# A nanobody against a proline and its neighboring helices

A proline sits in a loop of the target, beside a cysteine and just ahead of a helix. Its ring marks one end of a site that mixes nonpolar and charged side chains. The target is a UPF0033 domain-containing protein from Candidatus Marsarchaeota, possibly just one domain of it.

Target sequence: MDFGYQLKLERILDVTGKFCPEPVLRVMQAMESLKKGDLLVVLADDPAAERDLVEWAKRKNYKVVSLEKTGRTIKVVIEKAQ

Starting nanobody: QVQLVESGGGLVQAGGSLRLSCAASGFTFPIIFMRWYRQAPGKEREWVAAIDVDDGYPYYADSVKGRFTISRDNAKNTVYLQMNSLKPEDTAVYYCNVVVPVSSDDLNDYWGQGTQVTVSA

Every structure and binding effect here was computed, not measured. Each step tested a nanobody substitution against the baseline, the best design up to that point. Numbering is sequential along each chain, with no antibody scheme.

## Target Arg59, Lys60 and the nonpolar patch

The predicted affinity signal for D55N pointed down. In the nanobody's CDR2, Asp55 had formed salt bridges with target Arg59 and Lys60. Asparagine has a similar shape without the charge, and the variant could not be reliably placed on the target, suggesting that the charge mattered.

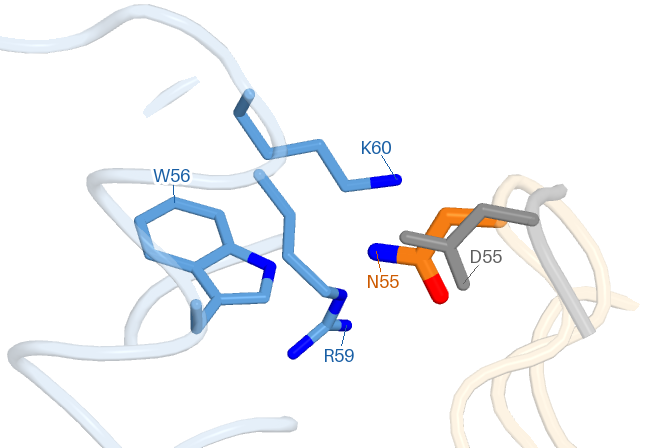
D55N laid onto the earlier design's pose near Trp56, Arg59 and Lys60, with the old side chain gray, the new one orange and target residues blue. Only one of the repeated predictions is pictured each time, with dashes for its possible hydrogen bonds; the discussion ignores those that don't recur across predictions.

For F33L, the model expected binding to fall. Phe33 in CDR1 had rested on a nonpolar patch made by target Pro21, Leu25 and Met28. With leucine, no trustworthy complex emerged. Its shorter, branched side chain may have fitted the patch poorly.

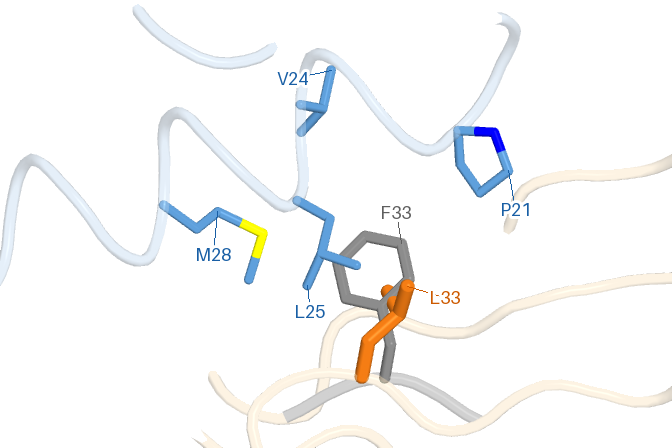
F33L beside target Pro21, Val24, Leu25 and Met28.

The story with V99I was that it bound worse in the prediction. Val99 in CDR3 had leaned against target Leu25. Isoleucine adds only one carbon, yet the binding pose became uncertain, so space there may have been tight.

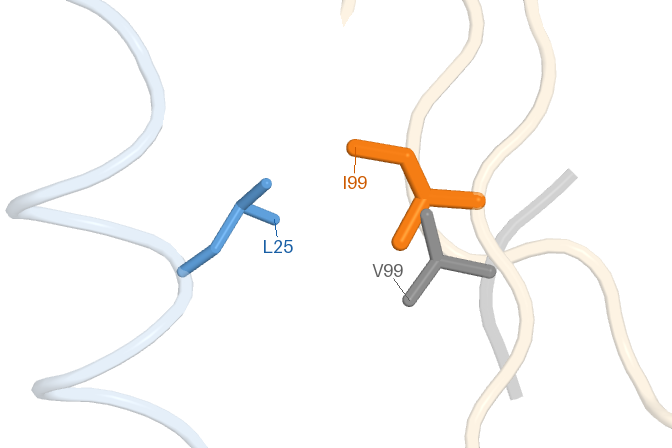
V99I beside target Leu25.

Once D55M was in the sequence, computed affinity was lower. Methionine could not replace the aspartate's salt bridges to target Arg59 and Lys60, and the model settled on no dependable arrangement.

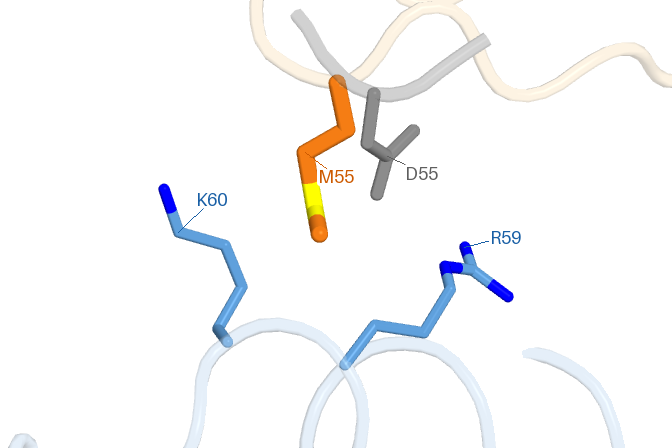
D55M near target Arg59 and Lys60.

D55A was flagged for a drop in predicted affinity. Alanine removed the same salt bridges and again left the pose in doubt. Polar, long and small neutral replacements had all lost ground, pointing to the negative charge as what they lacked. The starting design remained the baseline.

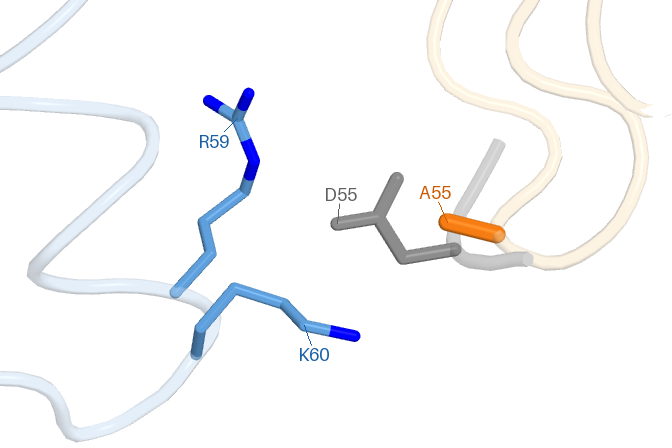
D55A near target Arg59 and Lys60.

## Around target Pro21 and Met28

With R35M, the model expected binding to rise. Arg35 in CDR1 had made a salt bridge with target Glu22, whereas methionine only grazed Pro21. A neutral chain may have been easier to accommodate beside the proline, but so faint a contact did not explain the gain. R35M entered the baseline.

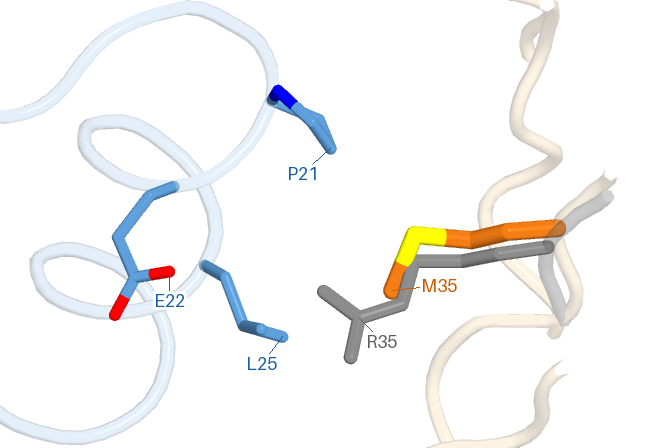
R35M near target Pro21, Glu22 and Leu25.

The I32L variant came out binding about the same in the model. Ile32 in CDR1 had touched target Leu25, and leucine touched Met28 instead. One nonpolar contact apparently stood in for another, and the baseline kept isoleucine.

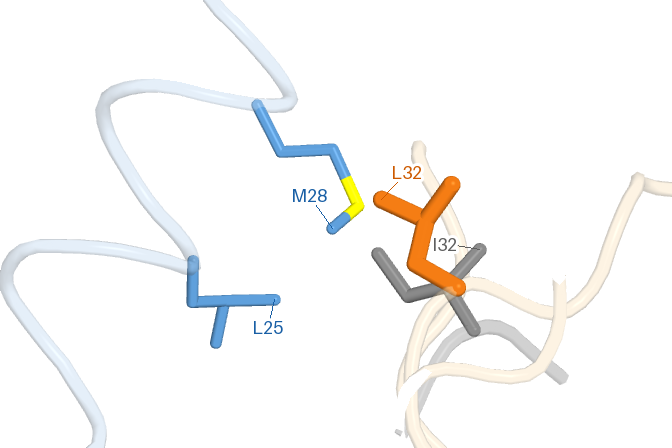
I32L beside target Leu25 and Met28.

With D52E in place, predicted affinity was higher. The nanobody's Asp52, in CDR2, had paired with target Arg59 and Lys60. Glutamate kept those salt bridges and also lay against Met28. Its extra carbon plausibly gave it more reach at no cost in charge. The substitution was carried forward.

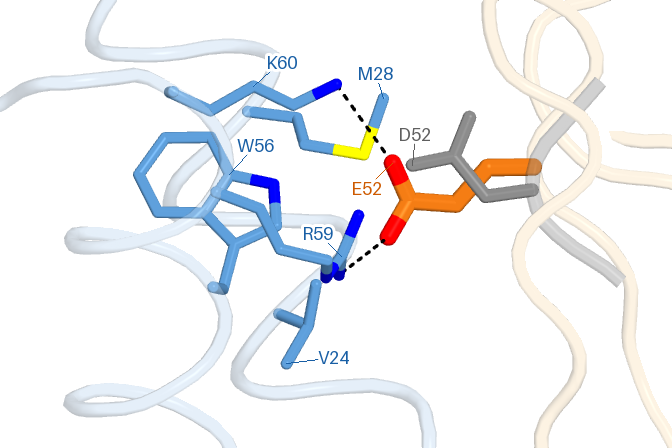
D52E among target Val24, Met28, Trp56, Arg59 and Lys60.

The computed affinity signal for F33M pointed up. In this baseline, Phe33 had covered target Pro21, Val24, Leu25 and Met28, while methionine touched just Pro21 and Leu25. The contacts alone did not account for the improvement, though a flexible, unbranched chain may have settled in where leucine could not. Met33 joined the baseline.

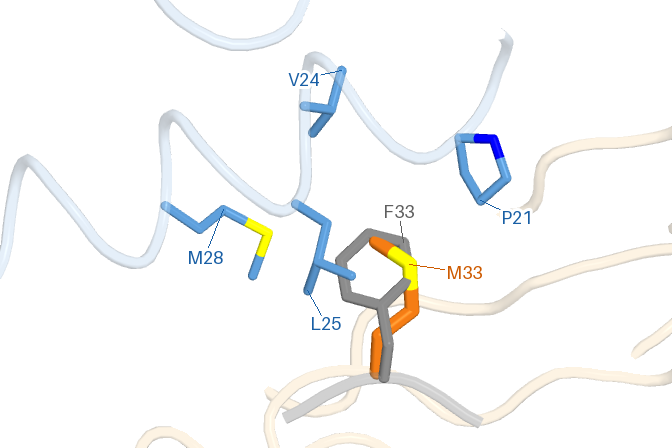
F33M against target Pro21, Val24, Leu25 and Met28.

For M35R, the model expected binding to hold. Restoring arginine traded methionine's contact with target Pro21 for the original salt bridge to Glu22. The earlier advantage of methionine did not show up here, perhaps because positions 33 and 52 had since changed. Met35 stayed.

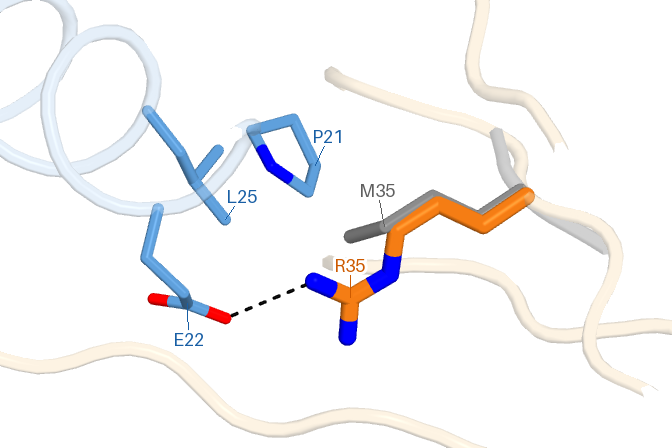
M35R near target Pro21, Glu22 and Leu25.

## Along the helix from target Pro21 to Ser33

The news on P101L was that it bound the target better in the prediction. Pro101 in CDR3 had made no consistent contact, but leucine lay against target Gln29 and Glu32, whose carbon stems can support a nonpolar neighbor.

Other nanobody residues shifted too. Ser104 gained contact with target Glu32 and Ser33, and Ile32 with Met28. Meanwhile Glu52 left Met28, Leu107 left Leu25, and Ser103 lost its backbone hydrogen bond to Gln29. The benefit may have come from both the new side chain and a resettled loop. Leu101 was carried forward.

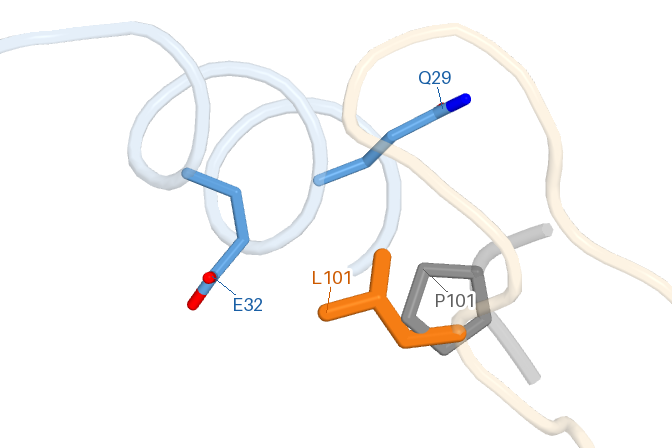
P101L beside target Gln29 and Glu32.

Once D105E was introduced, modelled affinity was essentially unchanged. Asp105 in CDR3 had a backbone hydrogen bond to target Gln29. Glutamate kept it and added a salt bridge to Arg11, while the nanobody's Leu107 regained Leu25. Water competes for exposed charges, which may be why the new pairing brought no clear benefit. Asp105 was retained.

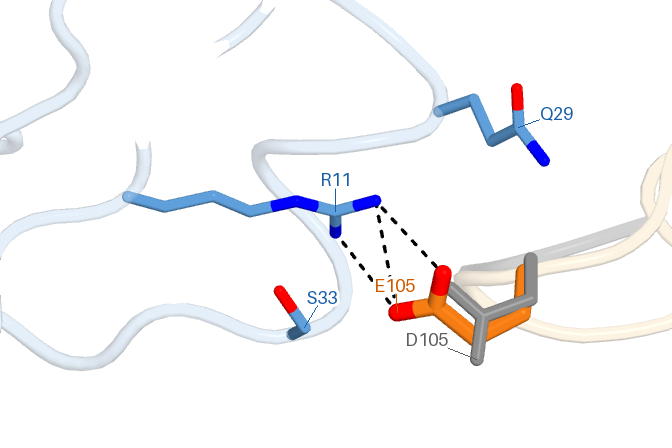
D105E near target Arg11, Gln29 and Ser33.

M33F registered as flat in predicted affinity. Phenylalanine added target Val24 and Met28 to methionine's contacts with Pro21 and Leu25, and the nanobody's Leu107 again reached Leu25. With Leu101 present, either residue seemed to serve at position 33, and broader coverage earned nothing obvious. The baseline kept methionine.

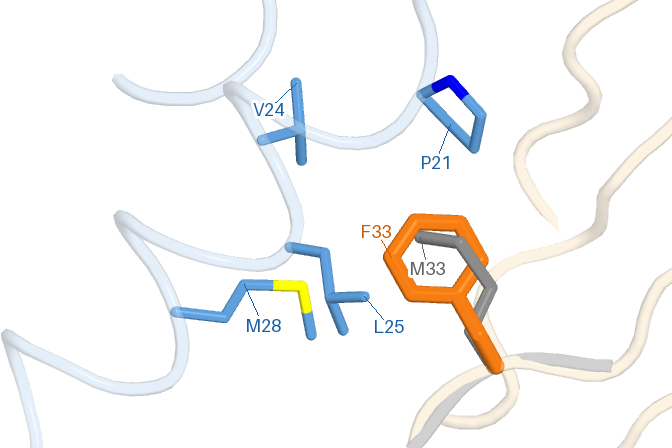
M33F against target Pro21, Val24, Leu25 and Met28.

For L101D, the model expected binding to fall. Where leucine had rested on target Gln29 and Glu32, aspartate put a negative charge close to that glutamate. Elsewhere, the nanobody's Met35, Tyr59 and Ser104 lost contact with target Pro21, Asp52 and Glu32, respectively, although Glu52 regained Met28 and Leu107 regained Leu25. Repulsion and lost packing were the likely causes, and Leu101 stayed.

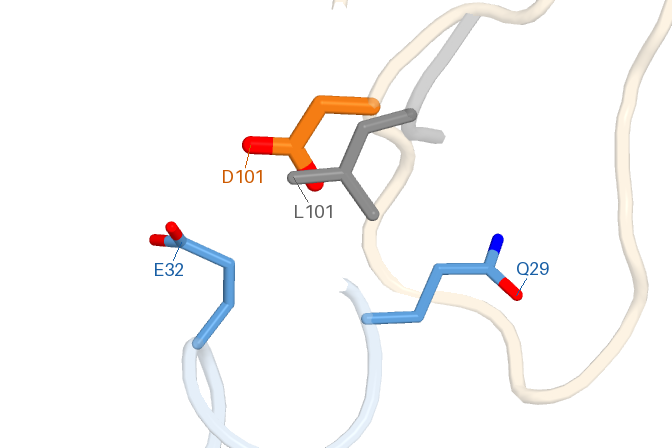
L101D beside target Gln29 and Glu32.

## The flanks at target Arg59 and Gln29

As for Y57D, it bound far worse in the model. Tyr57 in CDR2 had lain against target Arg59. Aspartate still touched that arginine and formed a salt bridge with it, but the nanobody's Asp55 lost its own bridge to Arg59, and Tyr59 lost contact with target Asp52. The nanobody's Glu52 gained contact with Met28 and a hydrogen bond to Trp56.

The new acid probably competed with Asp55 and crowded an already negative loop, while giving up a broad ring well suited to an arginine. Tyr57 was kept.

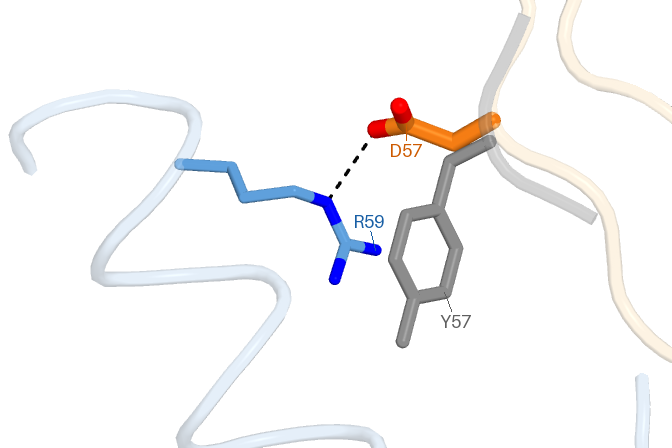
Y57D beside target Arg59.

With S103N in the sequence, predicted affinity stayed about level. Serine and asparagine at this CDR3 position both only brushed target Gln29, so the substitution had little to act on. It was not adopted.

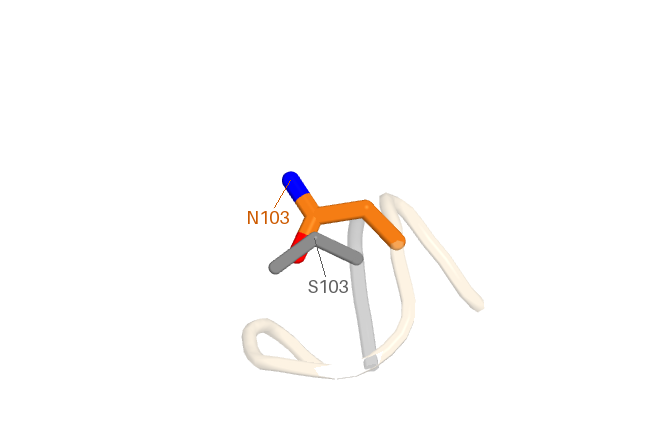
S103N, with no target residue close enough to be drawn.

## What this target wants

The best design combined F33M, R35M, D52E and P101L. It was predicted to bind far better than the starting nanobody, with a confidently modelled interface.

Final sequence: QVQLVESGGGLVQAGGSLRLSCAASGFTFPIIMMMWYRQAPGKEREWVAAIEVDDGYPYYADSVKGRFTISRDNAKNTVYLQMNSLKPEDTAVYYCNVVVLVSSDDLNDYWGQGTQVTVSA

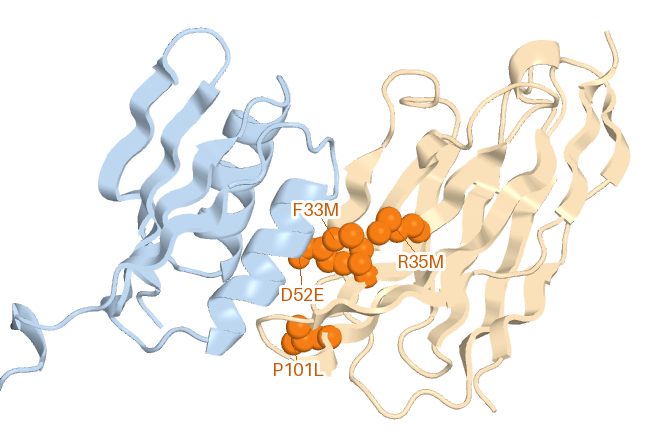
The whole final complex, with the target pale blue, the nanobody pale orange and side chains that differ from the start as orange spheres.

The predictions favored acids facing target Arg59 and Lys60: glutamate at nanobody position 52 and aspartate at 55. Asp54 also paired with Lys60, though it was never varied. Beside them, position 57 was best left as tyrosine against Arg59.

Over target Pro21, Leu25 and Met28, the model favored a closely fitted nonpolar surface, with isoleucine or leucine at 32, methionine at 33 and 35, and valine at 99. Phenylalanine at 33 and arginine at 35 did about as well in later backgrounds. The nanobody's untested Trp47, Ala50 and Tyr59 completed the cover around target Cys20, Pro21 and Val24. Farther along the helix, leucine at 101 suited target Gln29 and Glu32, while the conservative substitutions at 103 and 105 made little difference.

The predictions argued against neutralizing position 55, placing an acid at 57 or 101, and using leucine at 33 or isoleucine at 99. They also gave no reason to chase salt bridges for their own sake, since a new one could leave modelled binding unchanged or accompany a steep fall.